User: The target is a Mor transcription activator domain-containing protein from Gammaproteobacteria: MTLVEEIAQEAGLEVMMLVCQIWGGQTLYIPDNPKPDHPIAQDIGYENLLHLVALYGGQTIHPPSLERPHLAQRAKARFLKQTGLSERRIAWVLGVSVNRIKYMLNGNKANAQWHERQEMEQELGA
The starting binder is a nanobody: DVQLQESGGGLVQAGGSLRLSCAASGSVLRISVLGWWRQAPGKEREFVARIKNGREIKLADSVKGRFTISIDSAENTLALQMNRLKPEDTAVYYCFAVRGSLYWGQGTQVTVSS

In silico complex, binder last:
């Protein structure tokens, strides 16, 4: 099982996309006992970091680069929403329109979610 | 969901031993990571030990040589054998599991007296 397959299976596709977008092609050390203010937690959230700690604590991982970086922008928008930011604030942070953010977060018909999942799964095959 | 229940905590004198158990609602053999955290009052939680894919064991440096982590597949439990306990081992010990998400139990108190 590859690194991206394991992260996607155990921590989720969005966590896998975030990690690969931010640290793709780089080395990333996962600490054993991070505090909530750890730089990785600032980028992906403390709960997501704790998933990585459970999997890779005390180890260095080497995430690959993504072929479809726009999928990681959706993952980042969802992360920022979970931190309590308004859609307007998320749009400002990501440099996109509020309507684009609403589409990323709420364009959630089952068919659209199925297509997004298929695209993320293609990244695992790359 | 994986439900986890710790047992075996208690009060012990320094130098003594305790064995913690963690019962899981699903097969422990199907769980990717099983392990233990601990948290003393007023401190951040601290990694203690884990088993990954039933084979890869990692122990915190502070417990190496004193603690042993194991899976009992017949009893469907995760165990932590704690020997030569020190007062600094006093904490609530939490079992955790990774299987598609991160789960942990309610914890069991371990108190080591001088």
């Amino acid at each position: 099982m590859t690194l991206v397959e394991e992260i996607a299976q155990e921590a989720g596709l969005e966590v896998m996309m975030l990690v690969c977008q931010i640290w793709g092609g780089q080395t990333l050390y996962i600490p054993d006992n991070p505090k909530p203010d750890h730089p990785i937690a600032q980028d992906i959230g403390y709960e997501n970091l704790l998933h990585l700690v459970a999997l890779y604590g005390g180890q260095t991982i080497h995430p690959p680069s993504l072929e479809r970086p726009h999928l990681a922008q959706r993952a980042k928008a969802r992360f920022l929403k979970q931190t309590g930011l308004s859609e307007r604030r998320i749009a400002w942070v990501l440099g996109v329109s509020v309507n684009r953010i609403k589409y990323m977060l709420n364009g959630n018909k089952a068919n659209a979610q199925w297509h997004e999942r298929q695209e993320m799964e293609q990244e695992l095959g790359a | 969901d994986v439900q986890l229940q710790e047992s075996g905590g208690g009060l012990v004198q320094a130098g003594g031993s305790l064995r913690l158990s963690c019962a899981a609602s699903g097969s422990v053999l199907r769980i990717s990571v099983l392990g233990w955290w601990r948290q003393a009052p007023g401190k951040e939680r601290e990694f203690v030990a884990r088993i990954k894919n039933g084979r890869e064991i990692k122990l915190a440096d502070s417990v190496k040589g004193r603690f042993t982590i194991s899976i009992d597949s017949a009893e469907n439990t995760l165990a932590l054998q704690m020997n030569r306990l020190k007062p600094e081992d006093t904490a609530v010990y939490y079992c955790f599991a990774v299987r598609g998400s991160l789960y942990w139990g309610q914890g069991t108190q371990v108190t080591v007296s001088s």
Where do they meet?

Reply: The site takes in the target's helical E6, Q9, E10 and L50 to Y56, loop residues D32, N33, K35 and G57, and strand residues G58 and Q59. Numbering runs sequentially along each chain, with no antibody scheme. All structures and outcomes here are model predictions, not measurements.

User: Binder R99, in CDR3, grazes target E10. Is R99->H predicted to bind worse than the starting design?

Reply: No, they're comparable. Histidine also only brushes E10, so arginine's charge seems to add little. The start remains the working design.

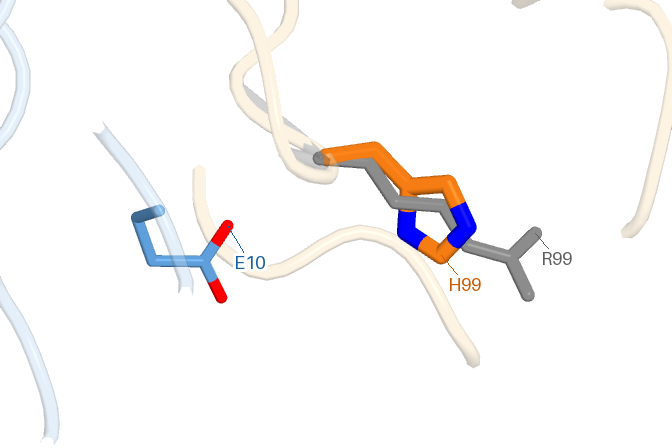
R99->H beside target E10, with the old side chain gray, the new one orange and target residues blue. Dashes in these pictures mark polar contacts in a single prediction; the text follows the consensus of the predictions, so the two can differ.

User: Binder S32, in CDR1, hydrogen-bonds to and rests against target E10. Does S32->P improve predicted binding?

Reply: No, it's a regression. Proline keeps the packing but, having no donor, loses the hydrogen bond, which may be part of the cost.

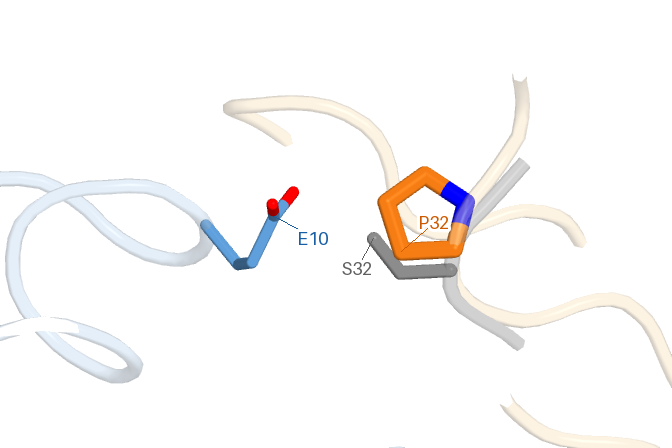
S32->P beside target E10.

User: With S32->N at that same E10 contact, does predicted binding go down?

Reply: Yes, it goes down. Asparagine keeps both the bond and the packing, so the contacts don't explain the loss. Serine's small size may matter too.

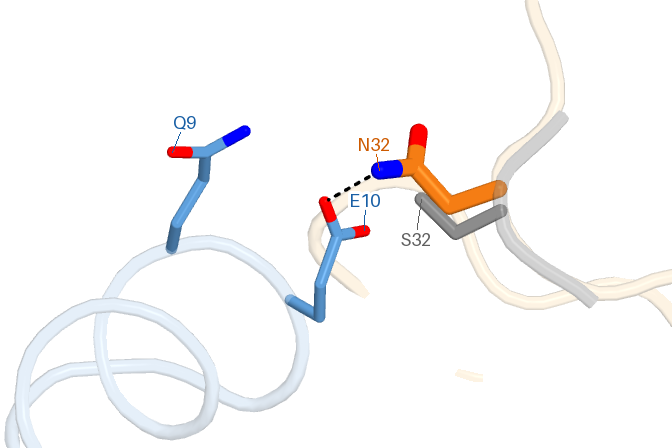
S32->N with target Q9 and E10.

User: What happens if that serine facing E10 becomes arginine, S32->R?

Reply: Predicted binding weakens, and the binder has no reliable placement. Despite the complementary charge, arginine is probably too long here. S32 stays.

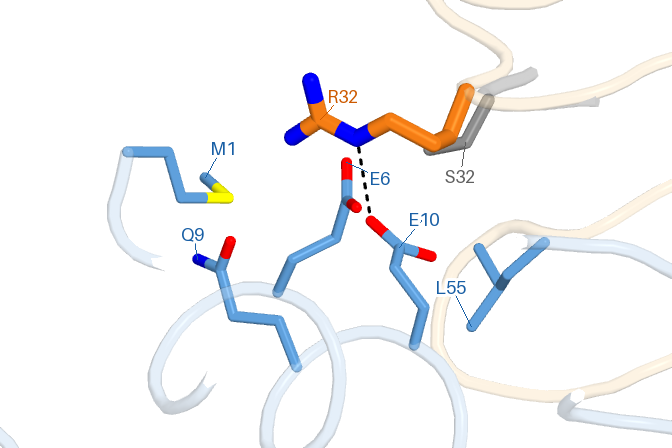
S32->R with target E6, Q9, E10 and L55.

User: Binder L102, in CDR3, packs against target L50 and H51, and its backbone bonds to H51. Is L102->D expected to bind worse?

Reply: Yes, far worse, with no dependable pose. Putting a carboxylate against a largely nonpolar helix surface likely sacrifices packing and costs desolvation.

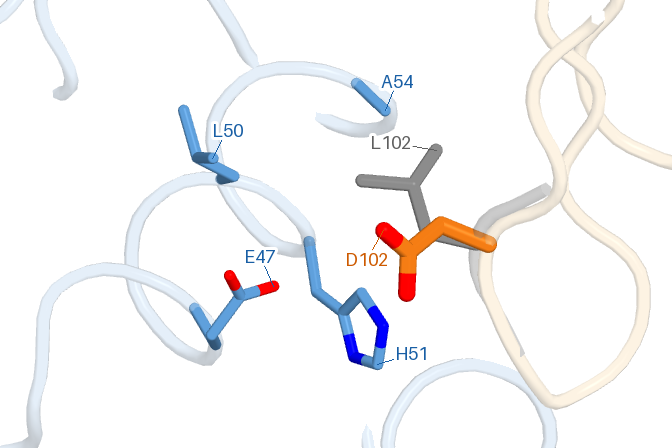
L102->D overlaid on the working design's pose, with target L50, H51 and A54.

User: Binder V33 in CDR1 and R50 in CDR2 skim target A54 and L55, R50 also Q59, while S101 in CDR3 skims target E10 and H51. Are V33->T, R50->I and S101->G together a predicted improvement?

Reply: No, a large regression, and the docking becomes uncertain. Lightly touching residues may still shape the interface, but this design can't single out one substitution.

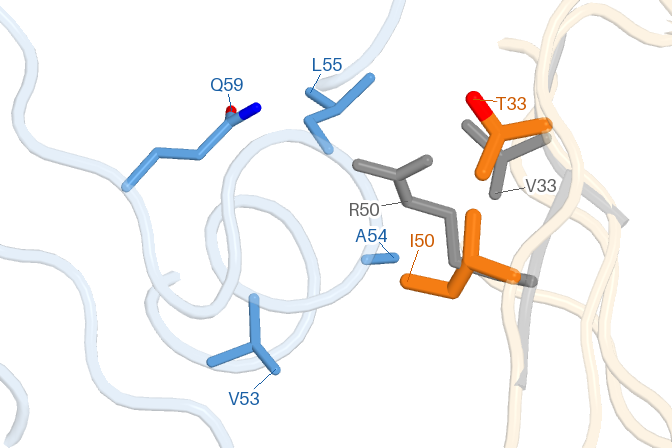
V33->T and R50->I overlaid on the working design's pose, with target A54, L55 and Q59.

User: Does modelled binding fall with S101->I alone, at that faint contact with E10 and H51?

Reply: Yes, sharply, and no trustworthy pose emerges. A bulky, branched side chain may crowd the site or restrict the CDR3 turn.

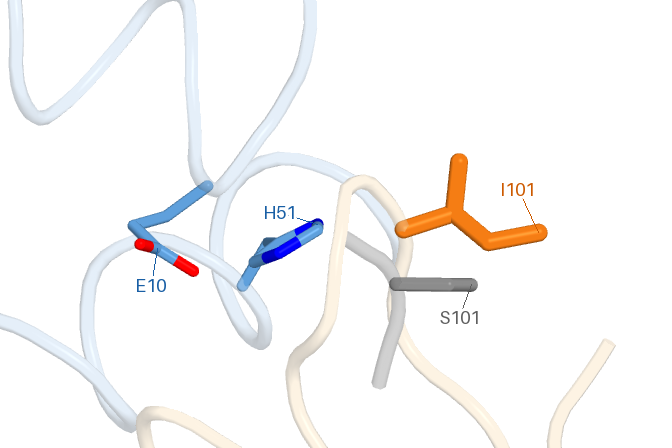
S101->I with target E10 and H51.

User: Binder K52, in CDR2, forms a salt bridge with target E6 and a hydrogen bond to target L55's backbone. Binder V33 grazes target A54 and L55, and binder G54 in CDR2 has no lasting contact. What happens with V33->A, K52->L and G54->N?

Reply: Predicted binding gets much weaker, with no reliable arrangement. Leucine can make neither of lysine's polar bonds, a plausible cause, though the other substitutions may contribute.

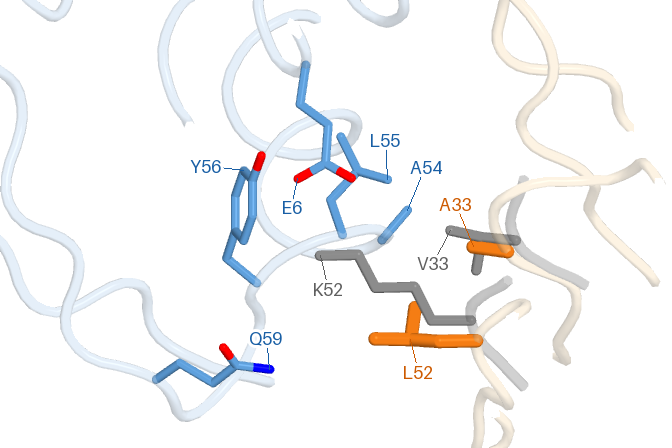
K52->L and V33->A with target E6, A54 and L55.

User: Binder K58, in CDR2, makes a salt bridge with target D32. Is K58->R predicted to bind worse?

Reply: No, it's better, and becomes the working design. Arginine keeps the bridge and adds a hydrogen bond to target G57's backbone, probably because its broad guanidinium can serve two acceptors. In the binder's framework, F47 gains packing on target D32, while W37 loses its contact with target L50.

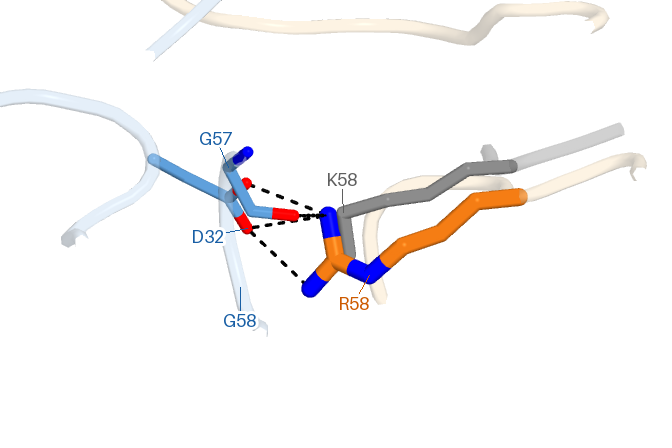
K58->R with target D32, G57 and G58.

User: Does K52->G, replacing the lysine that bonds to target E6 and L55, improve modelled binding?

Reply: No, it's a step back. Glycine makes no stable contact, which suggests that lysine's reach and charge both matter. K52 stays.

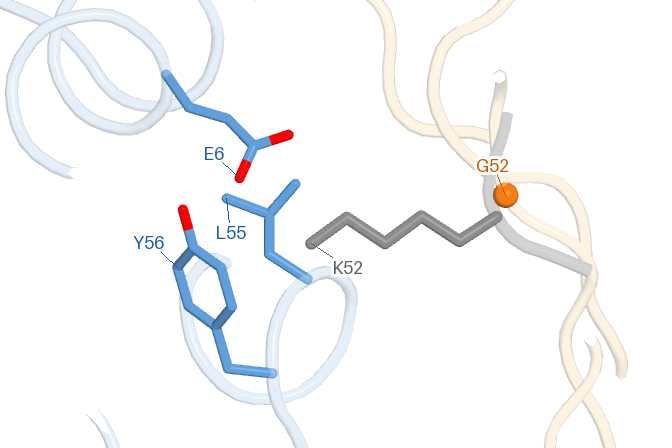
K52->G with target E6, L55 and Y56.

User: Binder S101 still only skims target E10 and H51. With S101->G alone, does predicted binding drop?

Reply: No, it stays level, so this isn't adopted. Glycine makes a backbone-to-backbone hydrogen bond with E10, perhaps by letting the loop settle closer. Its tolerance here casts suspicion on V33->T or R50->I in the earlier combination.

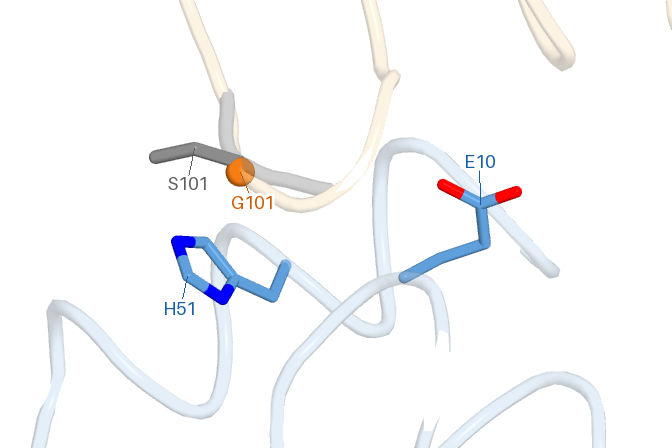
S101->G with target E10 and H51.

User: Binder F96, at the base of CDR3, lies against target A54. What happens with F96->Y?

Reply: Predicted binding improves, and Y96 joins R58 in the working design. The ring still covers A54, and binder L102 now packs there too. The hydroxyl shows no bond to the target, so a better-seated CDR3 may be the reason.

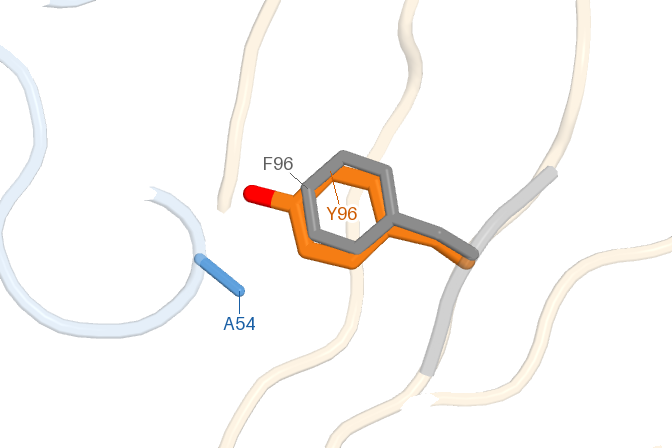
F96->Y beside target A54.

User: Binder I31, in CDR1, has no persistent target contact. Is I31->F expected to bind worse?

Reply: No, about the same, and I31 stays. Phenylalanine doesn't engage the target either, so its ring presumably has nothing to cover.

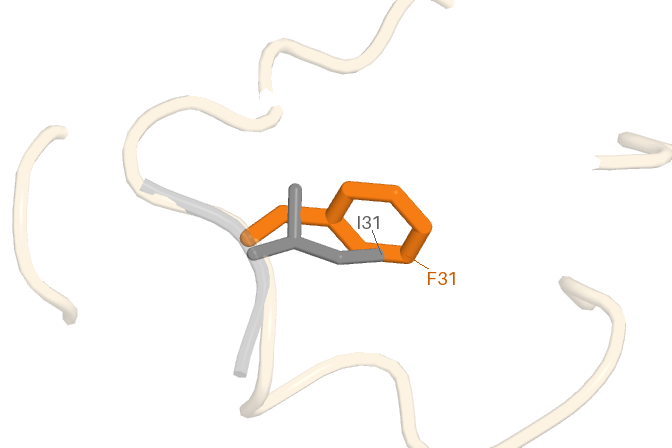
I31->F, with no target residue close enough to draw.

User: Binder G100, in CDR3, bonds through its backbone to target E10. Is G100->H a predicted improvement?

Reply: No, it's neither better nor worse, so G100 stays. Histidine keeps that bond, leans on target Q9 and bonds to Q9's backbone. These additions may merely offset the loss of glycine's flexibility.

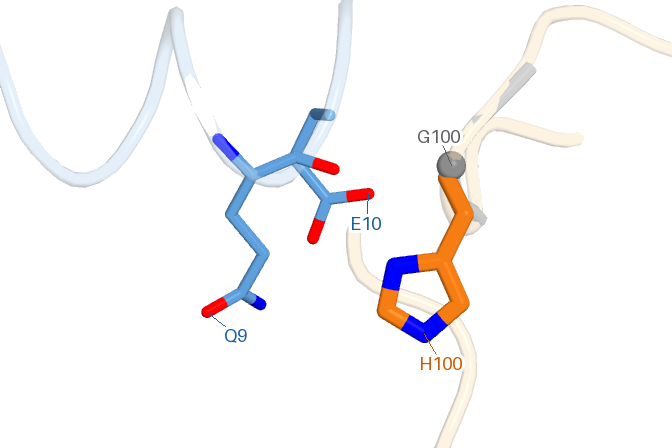
G100->H with target Q9 and E10.

User: In CDR3, V98 packs against target E10 and L55, G100 bonds to E10, and L102 sits on target L50 and A54. Does predicted binding decline with V98->I, G100->F and L102->I?

Reply: Yes, steeply, and the pose becomes unreliable. All three are hydrophobic, but added bulk and altered branching may spoil a close fit. Their separate effects are unknown.

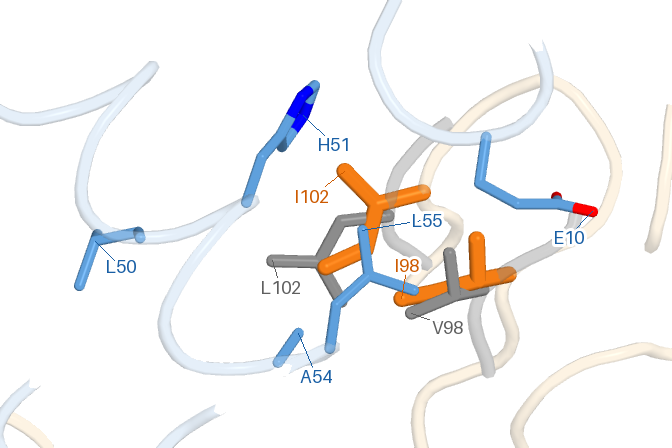
V98->I and L102->I with target E10, L50, A54 and L55.

User: Binder G54 has no regular contact, R99 grazes target E10, and S101 grazes target E10 and H51. What happens with G54->R, R99->H and S101->G?

Reply: Predicted binding improves, and all three enter the working design. G101 makes its backbone bond with E10, H99 only brushes E10, and R54 has no consistent contact. R99->H and S101->G were each neutral in earlier designs and G54->R is untested alone, so no single substitution can take the credit.

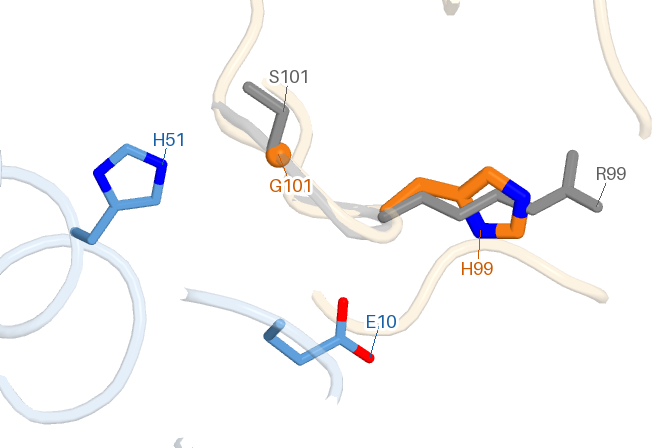
S101->G and R99->H with target E10 and H51.

User: On this background, binder G100 still bonds to target E10 through its backbone. Is G100->H predicted to bind worse?

Reply: No, they're comparable again, and glycine stays. Histidine keeps the E10 bond and adds the same packing and hydrogen bond at target Q9, which apparently bring no net benefit.

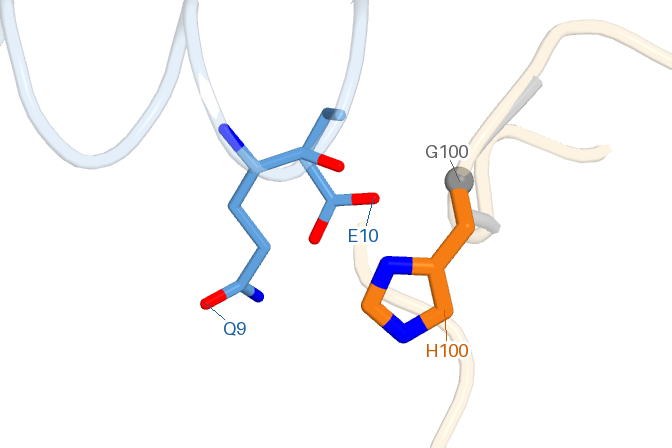
G100->H with target Q9 and E10.

User: Which design is best overall?

Reply: The one carrying G54->R, K58->R, F96->Y, R99->H and S101->G. It is predicted to bind far better than the start, with a confidently modelled interface: DVQLQESGGGLVQAGGSLRLSCAASGSVLRISVLGWWRQAPGKEREFVARIKNRREIRLADSVKGRFTISIDSAENTLALQMNRLKPEDTAVYYCYAVHGGLYWGQGTQVTVSS

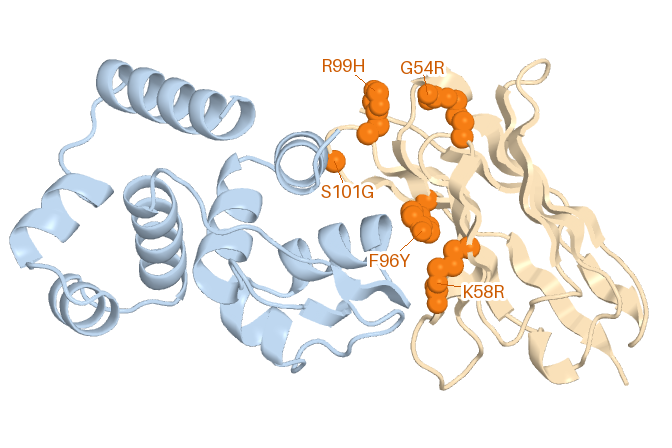
The final complex, target pale blue and binder pale orange, with side chains that differ from the start as orange spheres.

User: What does this target want from a binder?

Reply: The predictions favor long, positive side chains at two acidic spots. Binder K52 pairs with target E6 and bonds to L55's backbone, and binder R58 pairs with target D32 and bonds to G57's backbone. Binder R50 also bonds to that G57 backbone, while framework F47 and E44 meet the target's loop at D32, N33 and K35.

Target E10 appears to prefer small polar partners: serine at binder position 32 and the backbones of binder G100 and G101. The target's helix surface at L50, H51, A54 and L55 favors closely fitted hydrophobic and aromatic side chains, supplied by binder Y96, V98 and L102.

On the binder, the predictions argue against larger residues or proline at 32, losing the lysine at 52, branched bulk at 101, an acid at 102, and reshaping several CDR3 contacts with hydrophobic substitutions at once. Positions 31, 99 and 100 tolerate the single substitutions tried, with no predicted gain.